The binder covers a target surface where helices and loops meet, and where positively charged arginine and lysine side chains lie among nonpolar proline, cysteine, tryptophan and methionine. That surface belongs to S-adenosylmethionine tRNA ribosyltransferase from Rhodobacterales.

The target sequence is MDGLTDARIAAVIRTLADQRAGRSFCPSEAARALTDDWRPVMPDVRRVAAGLADIKATQKGQEVDPLTARGPIRLARR

The starting design, a 71-residue minibinder, is QSTATRDMIDFVEENARKYSLKEEVDSLMSAAWEVAYEYPEAEGEMARVLRILREAKAKGESWDELLAKIQ

Predicted complex (target, then binder):
């Protein structure tokens, strides 16, 4: 399953952000685009998103740190 | 109910205002699964949420039908 790199994860996140033109999306969309067994990849998606200066994470309309936020978040182009 | 469960239900309601159910139901199920994975105390409620979401997907339910059941 694994050969997933941070670069591949980042590319998928940015592709989704561009396709959404500023609208938000769930991190699971990125994970599902990367692999069929996507649930174990979710922490990696959150971690990689946290390192992307052009991507923000939000929860209930407030910007959050995707590494530490509890519960569902959304990602978007900053 | 637990804080995690409340956060998930709020997330469902937030999506109802912004997105079509057809576009988002898989993401909602993924979010409920993530909550159950991370918060053992919410596991039972997330099983209920997942059943409701699976039914909504299979039957092509509206947001109104889904929201009436999830609360």
């Amino acid at each position: 399953m694994d050969g997933l790199t941070d670069a591949r994860i980042a590319a998928v996140i940015r592709t989704l952000a561009d396709q959404r033109a500023g609208r938000s999306f769930c991190p699971s969309e990125a994970a599902r685009a990367l692999t069929d067994d996507w649930r174990p990849v979710m922490p990696d998606v959150r971690r990689v998103a946290a390192g992307l200066a052009d991507i923000k994470a939000t929860q209930k309309g407030q910007e959050v740190d995707p590494l530490t936020a509890r519960g569902p978040i959304r990602l978007a182009r900053r | 109910q637990s804080t995690a469960t409340r956060d998930m239900i709020d997330f469902v309601e937030e999506n109802a205002r912004k997105y079509s159910l057809k576009e988002e139901v898989d993401s909602l199920m993924s979010a409920a699964w993530e909550v159950a994975y991370e918060y053992p105390e919410a596991e039972g409620e997330m099983a209920r949420v997942l059943r409701i979401l699976r039914e909504a997907k299979a039957k092509g339910e509206s947001w109104d039908e889904l929201l009436a059941k999830i609360q």

All structures and outcomes here are computed predictions, and none comes from an experiment. Each mutant is made from the best binder so far, called the template, and compared with it.

What does F11I do to affinity for the target?

It greatly raises predicted affinity, and this mutant becomes the template. Phe11, in the binder's first helix, lies against target Cys26, Pro72 and Arg74, whereas isoleucine keeps only Pro72. The binder shifts and trades several contacts: among the gains, its Asp7 meets target Pro72, its Glu24 pairs with target Arg23, and its Ser27 hydrogen-bonds to target Arg74. The smaller hydrophobic side chain may let the helices settle more favourably.

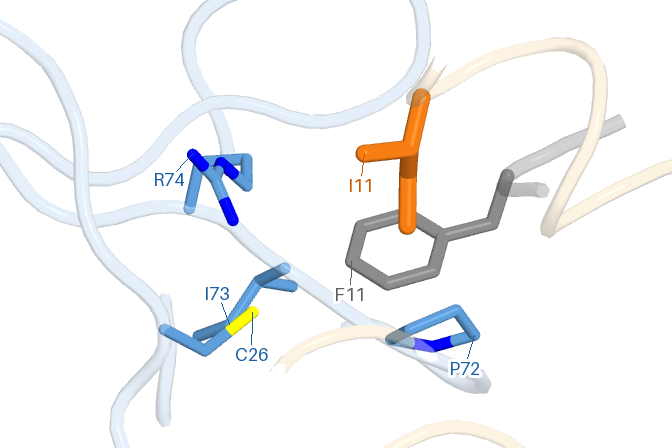
F11I is shown near target Cys26, Pro72 and Arg74, with the old side chain gray, the new one orange and target residues blue. Only one of the repeated predictions is pictured each time, with dashes for its possible hydrogen bonds; the text goes by what most predictions agree on, which may be fewer bonds.

What happens to binding when the binder carries E24A?

Predicted binding deteriorates, so the template stays. Glu24, in the binder's second helix, forms a salt bridge with target Arg23. Alanine, short and uncharged, makes no lasting contact, which probably accounts for the loss.

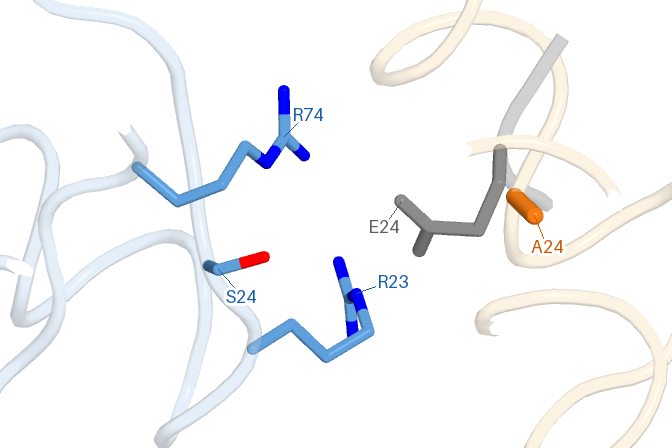
E24A is shown with target Arg23, Ser24 and Arg74.

True or false: does the E14D and Y19Q mutant bind about as well as the template?

False; it is predicted to bind far worse. In the template, Glu14 of the first helix only grazes target Lys60 and Gly61, while the binder's loop residue Tyr19 rests against target Arg23. The mutant cannot be placed reliably on the target. Losing the aromatic contact is a plausible cause, but this pair does not separate the two substitutions.

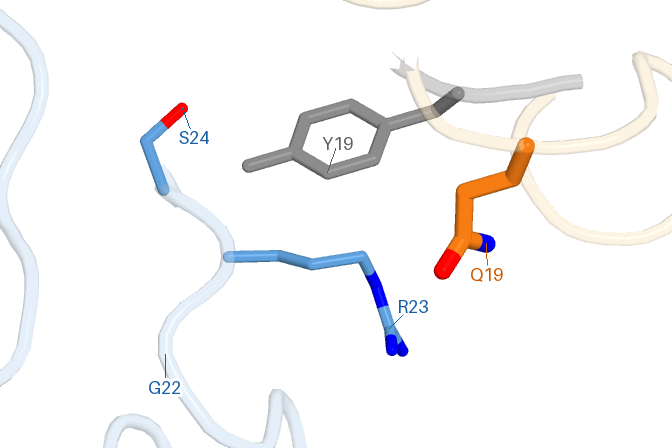
Y19Q is shown with target Gly22, Arg23 and Ser24.

Does N15Q reduce how well the binder holds onto the target?

No, the modelled hold becomes firmer, and N15Q joins F11I in the template. Glutamine keeps the amide at this first-helix position and adds a methylene of reach. Both side chains merely brush target Ser24 and Arg74, so the contacts do not explain the gain.

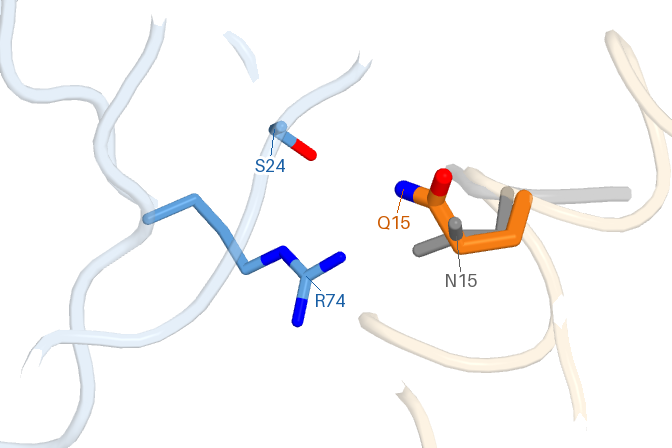
N15Q is shown with target Ser24 and Arg74.

On this template, does E24A favour binding or disfavour it?

It strongly disfavours predicted binding. Binder Glu24 now forms salt bridges with both Arg20 and Arg23 of the target. Alanine loses these, and the neighbouring bridge from binder Glu23 to target Arg23 also disappears. Disrupting this wider charge network may be why the same substitution costs more here.

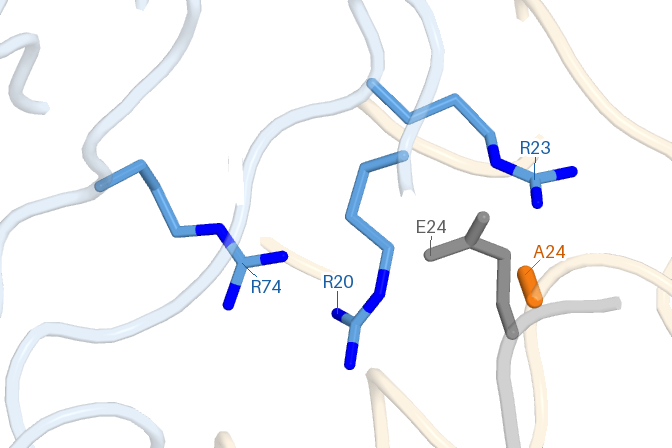
E24A is shown with target Arg20, Arg23 and Arg74.

What does Y19Q alone do to affinity?

It sharply reduces predicted affinity. The ring of binder Tyr19 offers a flat face to target Arg23, and with glutamine no dependable bound arrangement emerges. Aromatic rings are good partners for arginine, and a flexible amide appears to be a poor replacement, even without E14D.

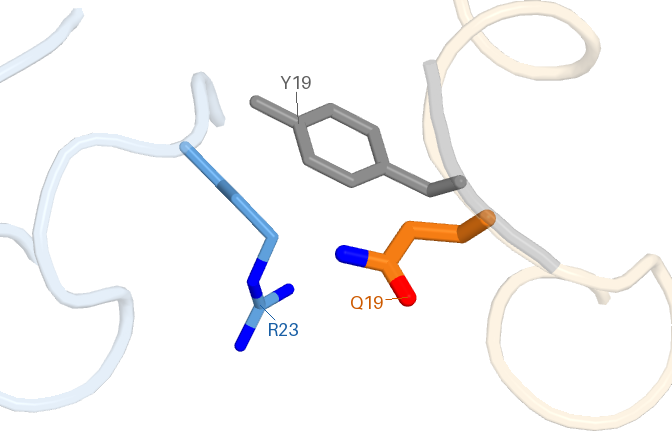
Y19Q is shown beside target Arg23.

What happens to binding when the binder carries A31Y?

It is expected to deteriorate severely. Ala31, in the binder's second helix, lightly touches target Cys26 and Arg74, and with tyrosine the binder's placement becomes uncertain. The helix probably passes too close to the target to admit a large ring, so a faint contact need not mean spare room.

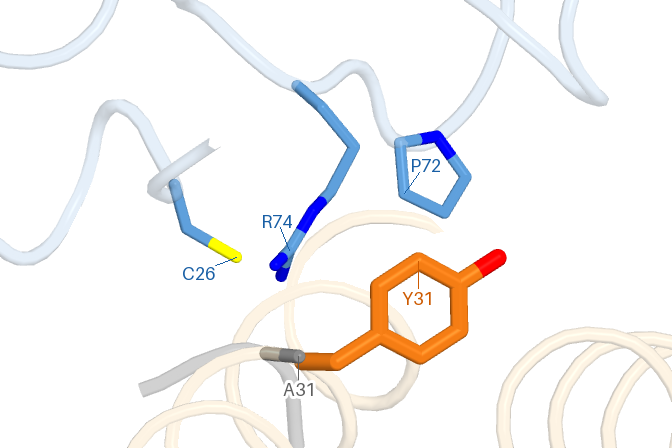
A31Y is shown with target Cys26, Pro72 and Arg74.

Is it true that the D7A and Y37E mutant and the template bind about equally?

No; computed binding is far worse, with no convincing complex. Asp7, in the binder's first helix, pairs with target Lys60 and touches target Pro72. Tyr37, in its second helix, covers target Trp38, Arg39 and Met42. Alanine removes a charge pair, and glutamate brings charge to a partly nonpolar patch. Either or both could be responsible.

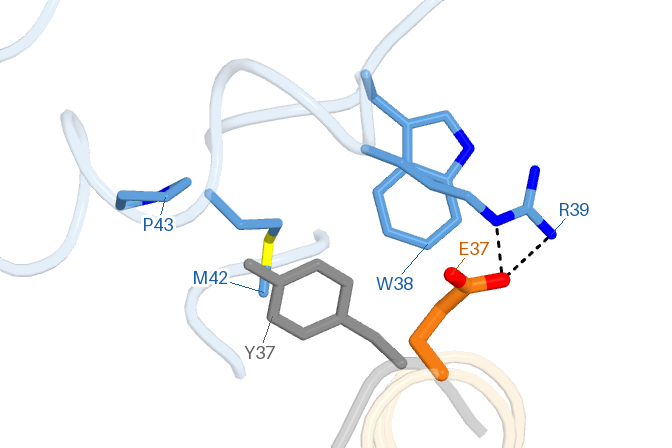
Y37E is shown with target Trp38, Arg39 and Met42.

Do E24A and E34F together reduce the binder's hold?

Yes, the predicted hold is greatly reduced, and no reliable binding position is found. Binder Glu24 normally bridges to target Arg20 and Arg23. Further along the same helix, binder Glu34 fits against target Cys26, Pro27 and Pro72 and hydrogen-bonds to target Ser28, backbone included. A phenyl ring cannot make those bonds, but E24A is very damaging alone, so the cost of E34F is unknown.

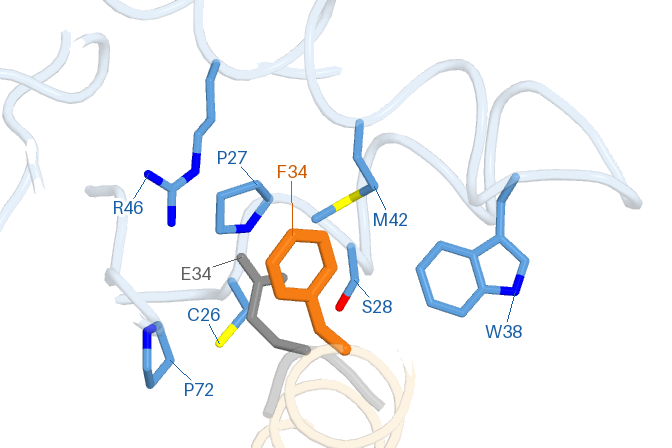
E34F is shown laid onto the earlier design's pose, near target Cys26, Pro27, Ser28 and Pro72.

Does combining D7I with Y39R favour binding or disfavour it?

It heavily disfavours modelled binding and leaves the bound position unresolved. Isoleucine cannot reproduce the salt bridge from binder Asp7 to target Lys60. The binder's loop residue Tyr39 lies on target Pro72, and arginine replaces its ring with a positive charge near an already basic surface. Both changes could hurt, and neither is isolated.

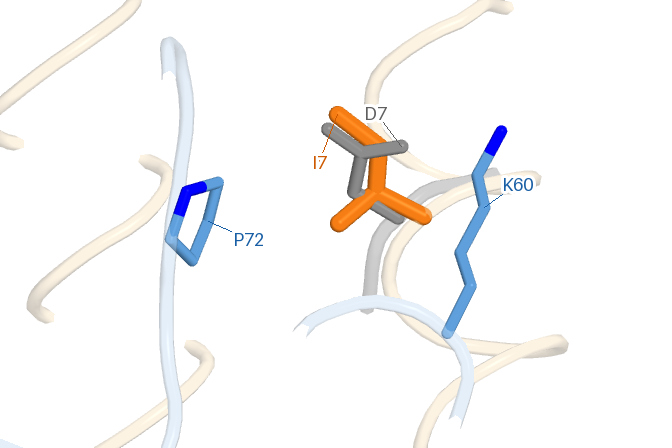
D7I is shown with target Lys60 and Pro72.

What do I11T and Y37F together do to affinity?

They reduce predicted affinity greatly, and the mutant has no trustworthy fit on the target. Binder Ile11 sits against target Pro72 and Arg74 in this template, and threonine is smaller and more polar. Binder Tyr37, over target Trp38, Arg39 and Met42, loses only its hydroxyl. Weaker nonpolar packing at position 11 is a reasonable guess, though the hydroxyl may matter too.

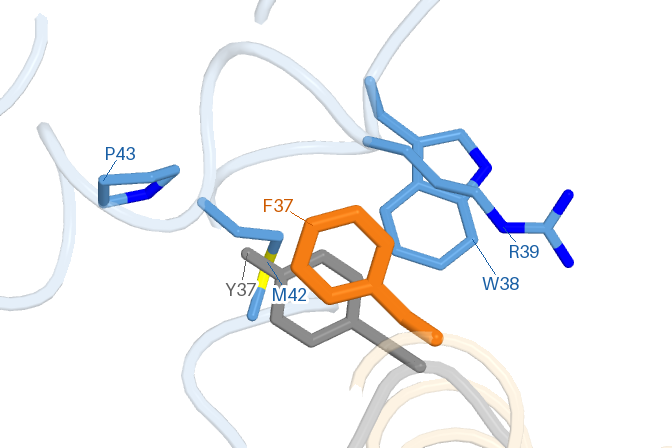
Y37F is shown with target Trp38, Arg39 and Met42.

What happens to binding with Y19W?

Predicted binding deteriorates. Like tyrosine, tryptophan rests on target Arg23, but binder Glu23 exchanges its salt bridge to that arginine for a backbone hydrogen bond, and binder Glu34 loses its packing against target Ser28. The larger ring seems to disturb its surroundings, although it costs less than glutamine does.

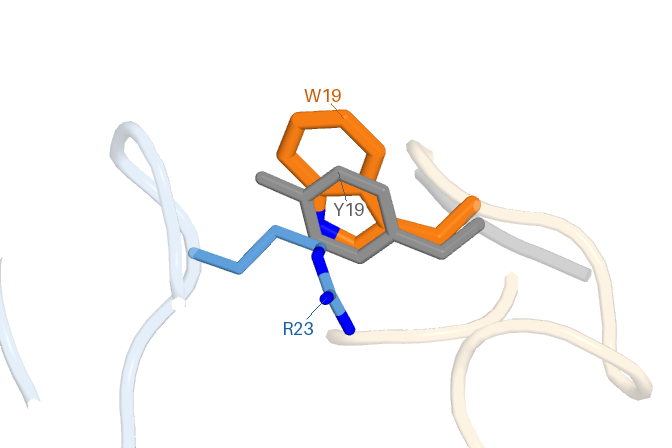
Y19W is shown beside target Arg23.

The W33L and E34D mutant and the template bind about equally: true or false?

False; the mutant is predicted to bind far better, and both second-helix substitutions enter the template. Binder Leu33 keeps tryptophan's contacts with target Arg32 and Trp38. Binder Asp34 gives up target Pro27 and Pro72 but retains target Cys26 and the hydrogen bonds to target Ser28. Binder Ser27 gains a hydrogen bond to target Glu29, and binder Ser30 now meets target Cys26. The smaller side chains may let the helix sit closer, but the credit belongs to the pair.

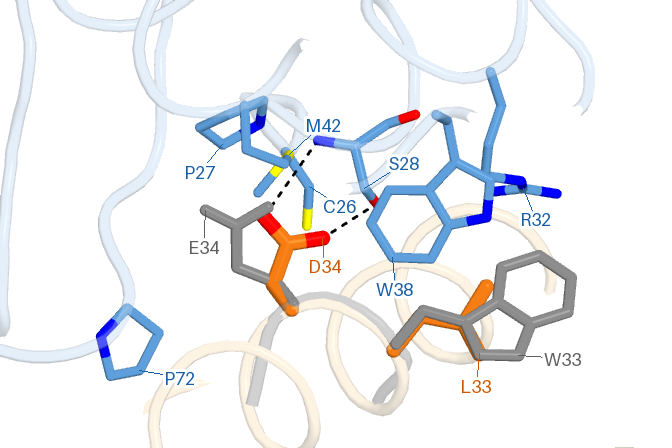
W33L and E34D are shown with target Cys26, Ser28, Arg32 and Trp38.

Does E38Q loosen the binder's hold on the target?

Yes, the computed hold is reduced. Glu38, in the binder's second helix, forms a salt bridge with target Arg46. Glutamine preserves the packing against target Gly71 and Pro72 but loses the bridge, suggesting that the charge matters. Binder Ser27, Ser30 and Asp34 each lose an interaction as well.

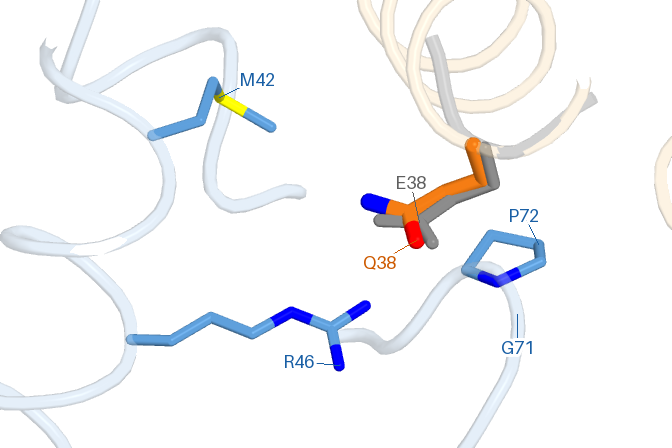
E38Q is shown with target Arg46, Gly71 and Pro72.

Does E14R favour binding or disfavour it?

Neither, according to the prediction, so the template keeps Glu14. Where glutamate only skims target Lys60 and Gly61, arginine lies against both and hydrogen-bonds to the lysine's backbone. Binder Asp10 also gains contact with that lysine, but binder Ile11 loses target Pro72. The gains and the loss may cancel.

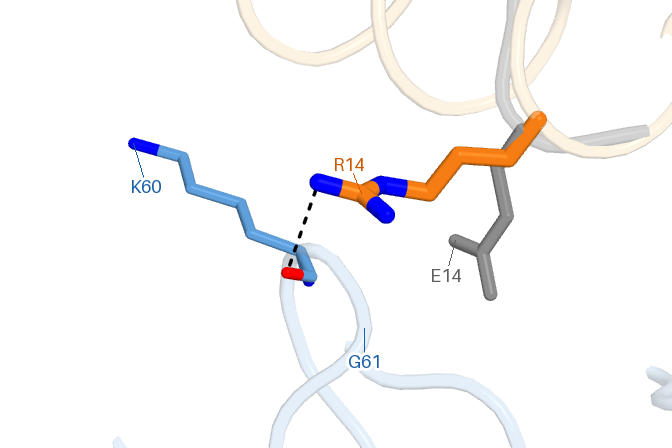
E14R is shown with target Lys60 and Gly61.

What do D34Y and Y39Q together do to affinity?

They lower predicted affinity by a wide margin. Binder Tyr34 reaches target Cys26, Pro27, Met42, Pro72 and Ile73 and hydrogen-bonds to target Arg46, but aspartate's bonds to target Ser28 are gone. Binder Gln39 fails to keep tyrosine's contact with target Pro72, and binder Ser30 and Glu38 also lose packing. The new contacts apparently cannot repay these losses, though the blame cannot be divided between the substitutions.

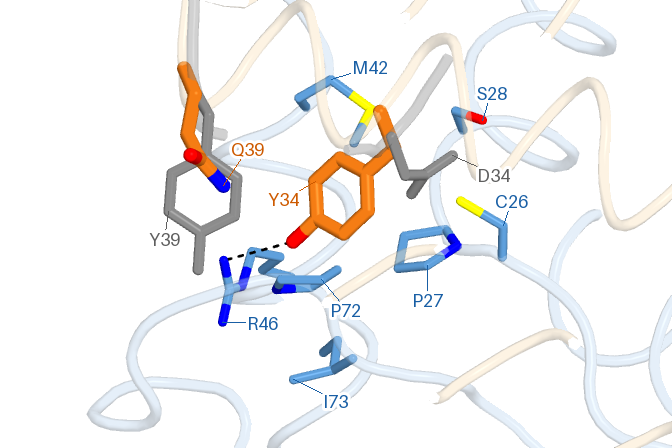
D34Y and Y39Q are shown with target Cys26, Ser28, Met42, Arg46 and Pro72.

Which design ranks highest overall?

It carries F11I, N15Q, W33L and E34D, forms a confidently modelled interface, and is predicted to bind far better than the starting design.

Its sequence is QSTATRDMIDIVEEQARKYSLKEEVDSLMSAALDVAYEYPEAEGEMARVLRILREAKAKGESWDELLAKIQ

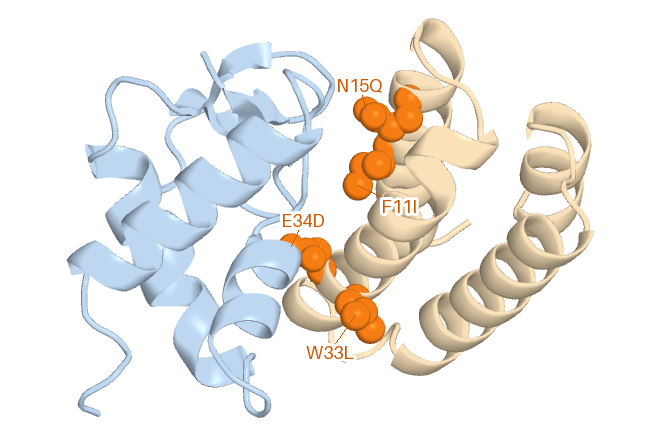
The final complex is shown with the target pale blue, the binder pale orange and the side chains that differ from the start as orange spheres.

What does this target want from a binder?

The predictions favour acidic side chains facing its positive charges: binder Asp7 at target Lys60, binder Glu23 and Glu24 at target Arg23, with Glu24 also reaching target Arg20, and binder Glu38 at target Arg46. Single substitutions support this at positions 24 and 38. They also favour binder Tyr19 over glutamine or tryptophan against target Arg23, and binder Gln15 over asparagine for reasons that remain unclear.

Around target Cys26 and Pro72, the predictions prefer compact side chains, with hydrophobic isoleucine at binder position 11 and alanine at 31. On the evidence of paired substitutions, they favour binder Leu33 alongside an Asp34 that hydrogen-bonds to target Ser28, and keeping binder Tyr37 on target Trp38 and Met42 and binder Tyr39 on target Pro72. They weigh against neutralising the salt-bridging acids, replacing interface tyrosines with flexible polar side chains, and adding bulky rings at binder position 31 or, less certainly, 34.